User: The target is the CARD domain of mouse NLRP1b, allele 1: HFMDQHREQLVARVTSVDPLLDKLHGLVLNEESYEAVRAENTNQDKMRKLFNLSRSWSRACKDLFYQALKETHPHLVMDLLEKS

The starting antibody Fv, numbered sequentially along each chain, is: VH: EVQLLESGGGLVQPGGSLRLSCAASGFTYDDYDDSWVRQAPGKGLEWVSSITDSSGSTYYADSVKGRFTISRDNSKNTLYLQMNSLRAEDTAVYYCAREYDPGHNFLKFEEVWGQGTTVTVSS VL: QAVLTQPASLSASPGASASLTCTLRSGINVGRKLIYWYQQKPGSPPQYLLRYFSDSFKQQGSGVPSRFSGSKDASANAGILLISGLQSEDEADYYCMILNIFHWVFGGGTKLTVL

Predicted complex (target, then binder):
């Protein structure tokens, strides 16, 4: 999947993490998971925590993450698609 | 062409057990999410359980949690549903469904269903 | 309160259009949900038709005619399955489904009659 293929780049380059988490809240993240990710101190640690949670996600959940990422970071998504 | 075929249904007494199988064929991809969905006579669709291919994580409807176990044997290309402590309300046609991406870039989506196998739980 | 509500039945004439609704419970925003649609004919398994999130995020099932399309009505908090150019073979039960944190949640289904 796109998110698994680009894990390292997404951890390094996603800057609007809280807006991304807000789009995932109640969609792929339950309240406990949302709060756990949001409580991390840095963007990188938030993204690492989110990726750890994503290990259990279905394909549909990863598709929804991709959509949320495209809405919050459209230029990053476009850049990564061109490199693939 | 891709195909799913369920088997293992039958008549069983309350408290009994059955194991359903879903044989997959014609799939040339390697990342599948599989689900069981049931339909009681004259009723709508009810999701039962799912298993992800990425980690093998399993999910269950509250009505079956603790009684049913979903599993997959990739060497036999077969999905299973172990049903224990069966009740009258488990009487239904059980379908397996598989979700996959026929493209190589996750932008495609297909979902295929089997023809179903009937489970009847009756004294 | 049911998570998804579909009318029990709908009738339409051959050649007309049918608009099937899938209304989400208050507190669940349709704009944030990926809506799946299935067709089931009597004695047959359900078949995946399509899923719809937005015009830029949707997928049609293989072999599903283009006269089937998805949309959303934000004011009604509903997903919509539109079937144009109705044919007699479109007479079936139609189910919507959403994902609720890894769980599938189906609507009660709509019986479409083509008269």
């Amino acid at each position: 999947h796109f998110m698994d293929q680009h894990r390292e780049q997404l951890v390094a380059r996603v800057t609007s993490v809280d807006p991304l988490l807000d789009k995932l809240h109640g969609l792929v993240l339950n309240e406990e998971s949302y709060e756990a990710v949001r409580a991390e101190n840095t963007n990188q640690d938030k993204m690492r925590k989110l990726f750890n949670l994503s290990r259990s996600w279905s394909r549909a959940c990863k598709d929804l993450f991709y959509q949320a990422l495209k809405e919050t970071h459209p230029h990053l998504v476009m850049d990564l698609l061109e490199k693939s | 062409e891709v195909q799913l075929l369920e088997s293992g249904g039958g008549l069983v007494q309350p408290g009994g057990s059955l194991r359903l199988s879903c044989a997959a064929s014609g799939f040339t991809y390697d990342d599948y999410d599989d689900s069981w969905v049931r339909q009681a006579p004259g009723k709508g669709l009810e999701w039962v359980s799912s298993i992800t291919d990425s980690s093998g994580s399993t999910y269950y409807a509250d009505s079956v949690k603790g009684r049913f176990t979903i599993s997959r044997d990739n060497s036999k290309n077969t999905l299973y549903l172990q049903m224990n402590s069966l009740r009258a309300e488990d009487t239904a046609v059980y379908y397996c469904a598989r979700e996959y991406d026929p493209g190589h870039n996750f932008l495609k989506f297909e979902e295929v269903w089997g023809q179903g196998t009937t489970v009847t739980v009756s004294s | 309160q049911a998570v998804l509500t579909q009318p029990a039945s709908l009738s339409a004439s051959p050649g007309a259009s049918a608009s099937l609704t899938c209304t989400l419970r208050s507190g669940i925003n349709v704009g944030r949900k990926l809506i799946y649609w299935y067709q089931q004919k009597p004695g047959s398994p359900p078949q995946y038709l399509l899923r719809y999130f937005s015009d830029s995020f949707k997928q049609q099932g293989s072999g599903v005619p283009s006269r089937f399309s998805g949309s959303k009505d934000a004011s009604a908090n509903a997903g919509i399955l539109l079937i144009s150019g109705l044919q007699s073979e479109d007479e079936a039960d139609y189910y919507c489904m959403i994902l609720n944190i890894f769980h599938w949640v189906f609507g009660g289904g709509t019986k479409l009659t083509v008269l």

Model: All structures and binding effects here come from computation rather than measurement.

User: What about aspartate in place of heavy Ser55 and phenylalanine in place of light Ile101?

Model: The serine hydrogen-bonds to target Arg55's backbone; the isoleucine touches target Gly26, Leu27 and Asn30. This mutant outperforms the start in silico and becomes the current lead. Aspartate rests against target Arg55 and Ser56, while phenylalanine adds Val28 and Leu29. Broader packing at either site may explain the gain.

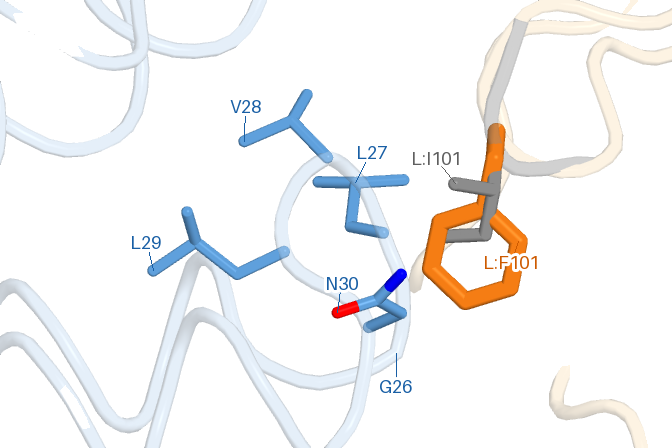
Phenylalanine (new, orange) replaces light Ile101 (old, gray) beside target Gly26 through Asn30 (blue). In every panel, a dashed line is a polar contact in that particular model; some don't hold up in repeat predictions, and the text doesn't count them.

User: Valine in place of light Leu34, and methionine in place of light Phe102?

Model: Leucine contacts target Leu64; phenylalanine meets target Trp57 and Cys61. The pair is predicted to be harmful. Both replacements keep those partners, but packing elsewhere thins, suggesting a looser fit.

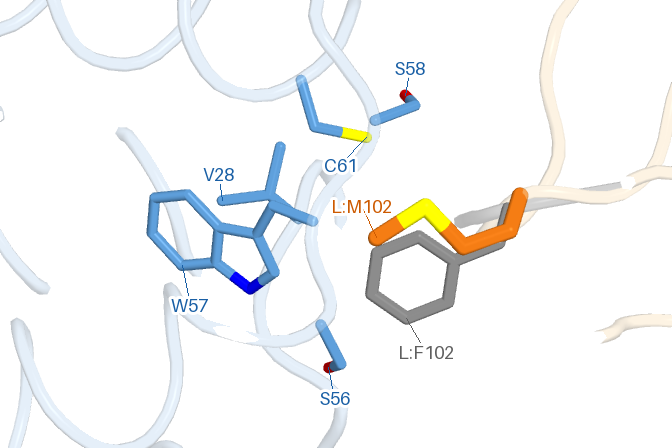
Methionine replaces light Phe102 near target Trp57 and Cys61.

User: Tryptophan in place of heavy Thr52, with serine back in place of heavy Asp55?

Model: Threonine touches target Trp57 and Ser58; aspartate, Arg55 and Ser56. This mutant underperforms the current lead in silico. Both new residues hydrogen-bond to the target backbone, but heavy Ser54 stops doing so, perhaps displaced by the bulky tryptophan.

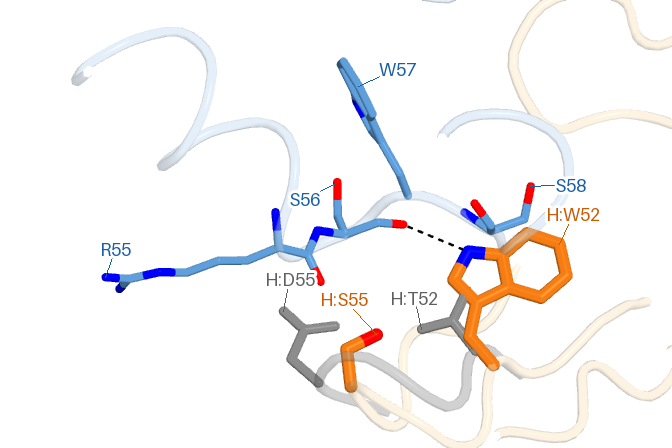
Tryptophan and serine replace heavy Thr52 and Asp55 beside target Arg55 through Ser58.

User: Isoleucine and proline in place of heavy Thr52 and Phe109, with methionine and histidine in place of light Ile35 and Phe102?

Model: Heavy Thr52 and light Phe102 share target Trp57, heavy Phe109 grazes target Asp63, and light Ile35 has no steady partner. The combination is predicted to stabilize the complex and becomes the current lead. The new isoleucine meets target Ser58, histidine keeps Trp57, and proline and methionine make no lasting contact. Heavy Leu107 gains target Tyr66, possibly because proline reshapes its loop, though no replacement can be credited individually.

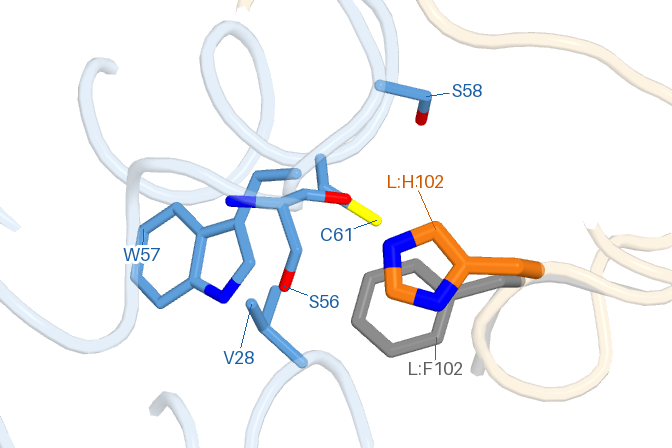
Histidine replaces light Phe102 near target Trp57 and Cys61.

User: Glutamate in place of heavy Leu107, and leucine in place of light Phe57?

Model: The old leucine touches target Asp63 and Tyr66; phenylalanine covers Asp63, Leu64 and Gln67. These replacements are predicted to be harmless, without displacing the current lead. Glutamate only brushes target Tyr66, but the new leucine keeps all the ring's partners, so aromaticity seems unnecessary there.

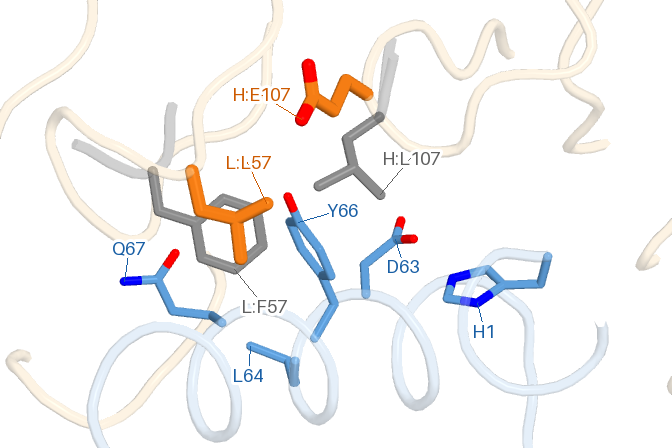
Leucine replaces light Phe57 and glutamate heavy Leu107, near target Asp63, Tyr66 and Gln67.

User: Threonine and histidine in place of heavy Asp33 and Tyr59?

Model: The originals hydrogen-bond to the target backbone at Arg59 and Ser56, respectively, and aspartate also touches Ser58. By the model, this mutant is less likely to bind. Threonine keeps only the hydrogen bond, while histidine loses tyrosine's, probably for lack of reach.

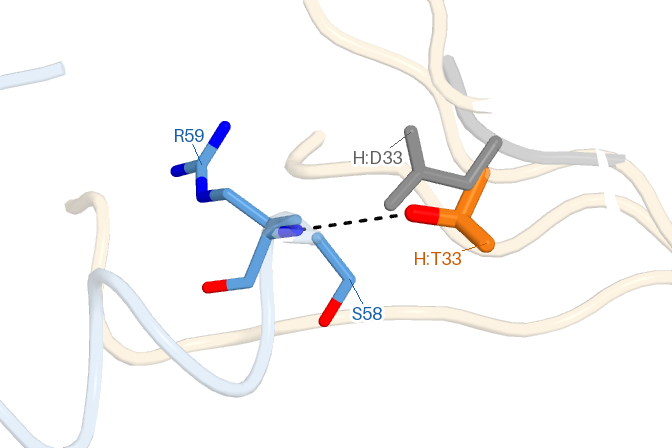
Threonine replaces heavy Asp33 beside target Ser58 and Arg59.

User: Tyrosine, leucine, valine and tyrosine in place of heavy Asp33, Asp101, Asn105 and Leu107, respectively?

Model: Both aspartates engage target Arg59, the second through a salt bridge. Asparagine has no steady partner, and leucine meets target Asp63 and Tyr66. The set is predicted to destabilize the complex severely. No reliable pose emerges, so blaming lost polar contacts is only a guess.

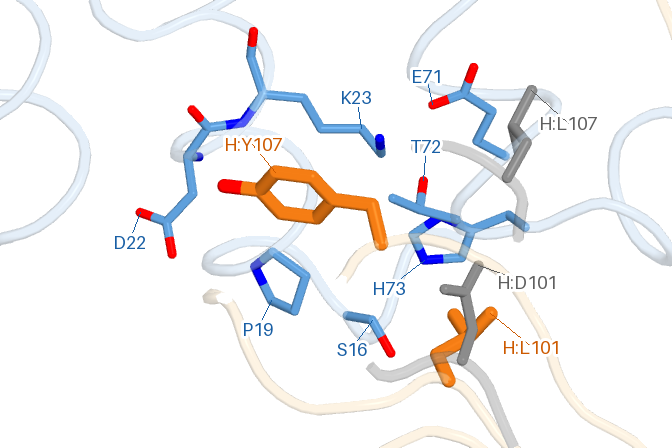
Tyrosine and leucine replace heavy Leu107 and Asp101, with the old binder overlaid on the new pose near target Asp22, Lys23 and Glu71.

User: Glycine in place of heavy His104, and tyrosine in place of light Trp104?

Model: Neither original touches the target consistently. The predicted effect is neutral, and the current lead stays. Tyrosine skims target Ser58 and Ala60, glycine contacts nothing steadily, and some light-chain packing disappears. Both positions seem peripheral.

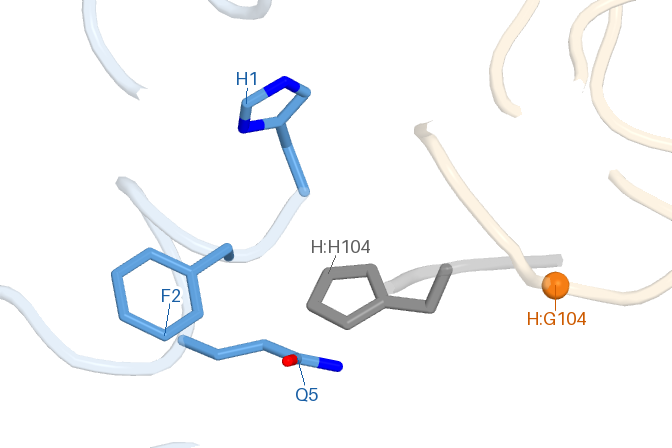
Glycine replaces heavy His104 near target His1, Phe2 and Gln5.

User: Glycine and phenylalanine in place of heavy Asp55 and Leu107, with alanine and isoleucine in place of light Phe57 and His102?

Model: Together, the originals cover target Arg55 through Trp57, plus Asp63, Leu64, Tyr66 and Gln67. In silico, the mutant underperforms. Phenylalanine preserves leucine's contacts, but glycine loses hold, alanine keeps only target Gln67, and isoleucine leaves Trp57. Heavy Asp101's salt bridge also goes. These losses probably add up.

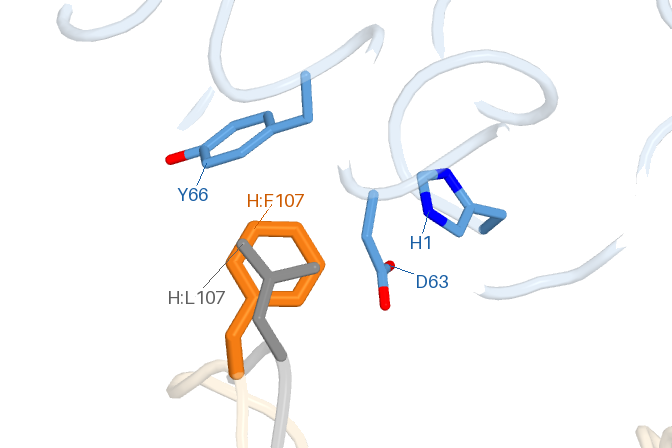
Phenylalanine replaces heavy Leu107 near target Asp63 and Tyr66.

User: Serine in place of heavy His104, and alanine in place of light Leu34?

Model: Histidine lacks a steady partner; leucine lies against target Leu64. This mutant is far less likely to bind, by the model, and has no dependable pose. Since glycine is tolerated at heavy 104, suspicion falls on shortening the leucine.

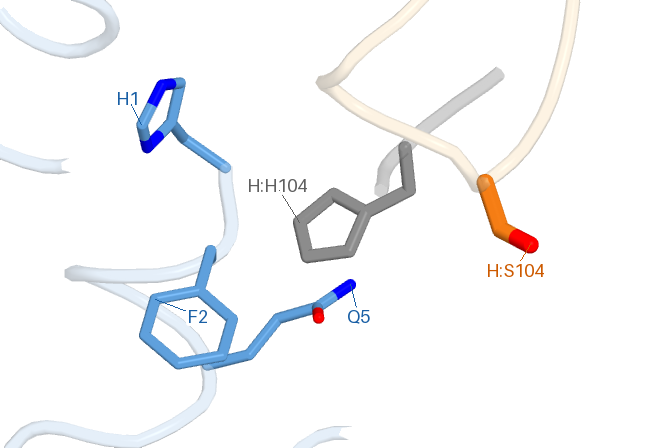
Serine replaces heavy His104, shown with target His1, Phe2 and Gln5.

User: Tyrosine in place of heavy Asp101, and leucine in place of light Phe101?

Model: Aspartate pairs with target Arg59; phenylalanine spans target Gly26 through Asn30. The replacements are predicted to be harmless but are not kept. Leucine covers less, while tyrosine leans on target Arg59 and hydrogen-bonds to Asp63, perhaps offsetting the lost salt bridge.

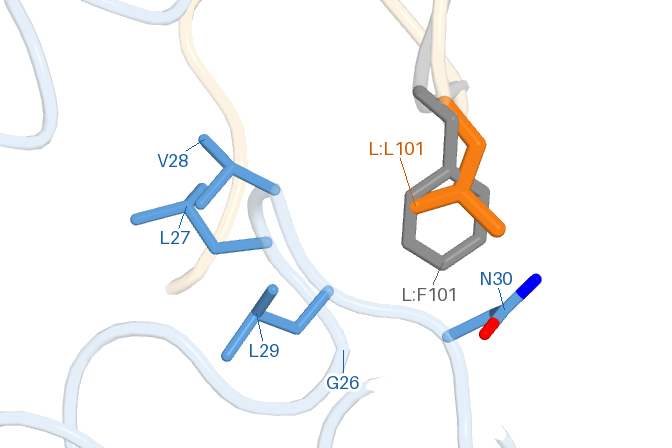
Leucine replaces light Phe101 beside target Gly26 through Asn30.

User: Leucine, aspartate and tyrosine in place of light Phe57, Asn100 and Trp104?

Model: Only phenylalanine has steady partners: target Asp63, Leu64 and Gln67. Predicted to be slightly helpful, the set becomes the current lead. Leucine keeps the latter two, tyrosine grazes target Ser58 and Ala60, and aspartate makes no lasting contact. New packing elsewhere, on target Leu27, Ala60 and Leu81, may supply the edge.

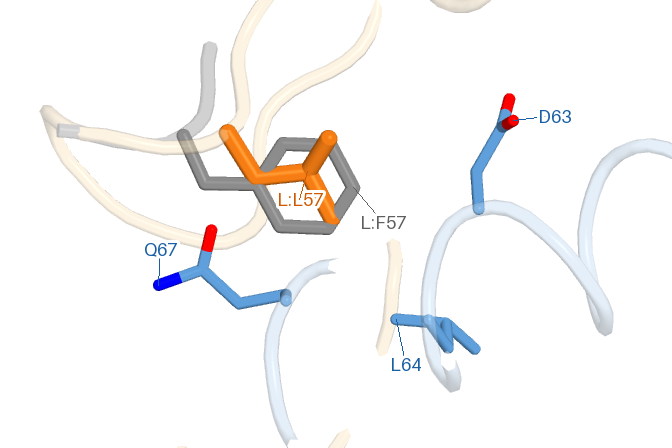
Leucine replaces light Phe57 near target Asp63, Leu64 and Gln67.

User: Threonine and serine back in place of heavy Ile52 and Asp55, and phenylalanine in place of light His102?

Model: The present residues line target Arg55 through Ser58. Reverting is predicted to destabilize the complex. Threonine keeps target Ser58, serine bonds to Arg55's backbone, and phenylalanine regains Cys61. However, light Leu34 and Phe53 lose target Leu64 and Gln67, respectively, which may matter more.

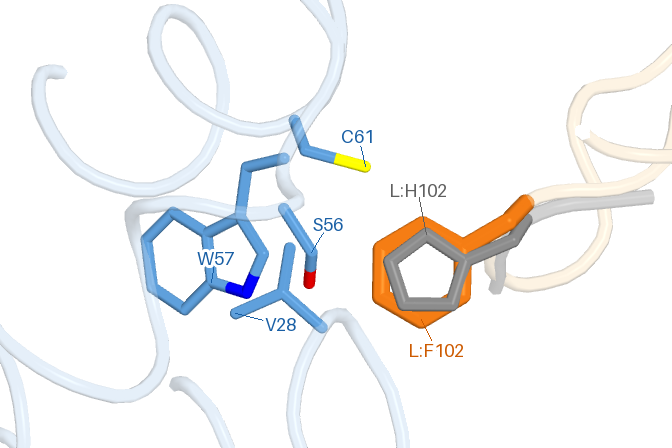
Phenylalanine replaces light His102 near target Trp57 and Cys61.

User: Glutamine, aspartate and asparagine in place of heavy Asp55, Glu99 and Leu107, with valine in place of light Phe101?

Model: On the target, the old aspartate meets Arg55 and Ser56, glutamate brushes Arg59 and Ala60, leucine touches Asp63 and Tyr66, and phenylalanine covers Val28 through Asn30. The predicted effect is harmful. The heavy replacements make glancing contact at most, valine misses target Val28, and heavy Phe106 loses target Phe2 and Tyr66. Reduced packing is the likely cause.

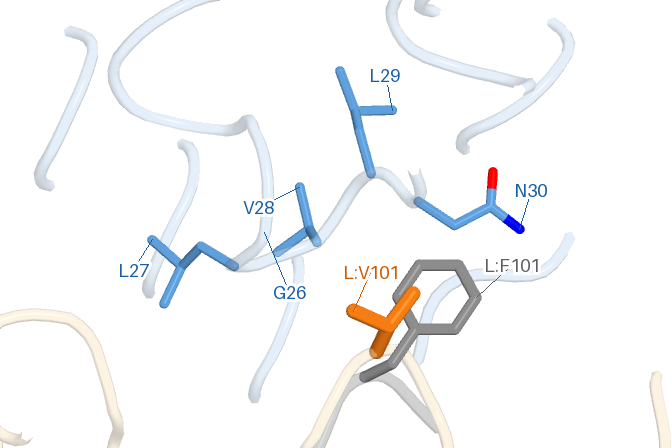
Valine replaces light Phe101 beside target Gly26 through Asn30.

User: Which design is best overall?

Model: The twelfth mutant, which inherits the first and fourth, far outperforms the start in silico, with moderate confidence in its interface: VH: EVQLLESGGGLVQPGGSLRLSCAASGFTYDDYDDSWVRQAPGKGLEWVSSIIDSDGSTYYADSVKGRFTISRDNSKNTLYLQMNSLRAEDTAVYYCAREYDPGHNFLKPEEVWGQGTTVTVSS VL: QAVLTQPASLSASPGASASLTCTLRSGINVGRKLMYWYQQKPGSPPQYLLRYFSDSLKQQGSGVPSRFSGSKDASANAGILLISGLQSEDEADYYCMILDFHHYVFGGGTKLTVL

It carries heavy Ile52, Asp55 and Pro109, and light Met35, Leu57, Asp100, Phe101, His102 and Tyr104.

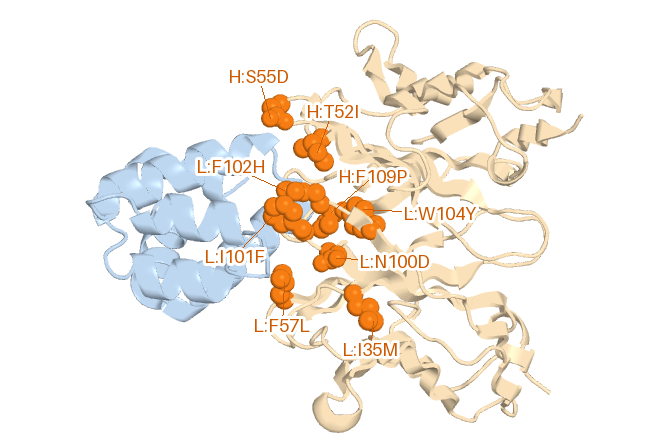
The final complex shows the target in pale blue, the binder in pale orange and changed side chains as orange spheres.

User: What does this target want from a binder?

Model: Along target Arg55 through Arg59, the predictions favor polar groups that bond to the backbone (heavy Asp33, Ser54 and Tyr59), with packing from heavy Ile52 and Asp55 and light His102. Heavy Asp101 and light Arg51 complement the charges of target Arg59 and Asp63, though tyrosine is tolerated at heavy 101.

Elsewhere they favor sizeable hydrophobic side chains: heavy Phe106 against target Phe2, Tyr66 and Leu81; light Leu34, Phe53 and Leu57 around target Leu64; and light Phe101 over the target's Val28 loop.

They discourage shortening light Leu34, crowding heavy 52, or giving up heavy Asp33, Asp55 or Tyr59. Because every mutant combines replacements, each of these preferences remains an inference.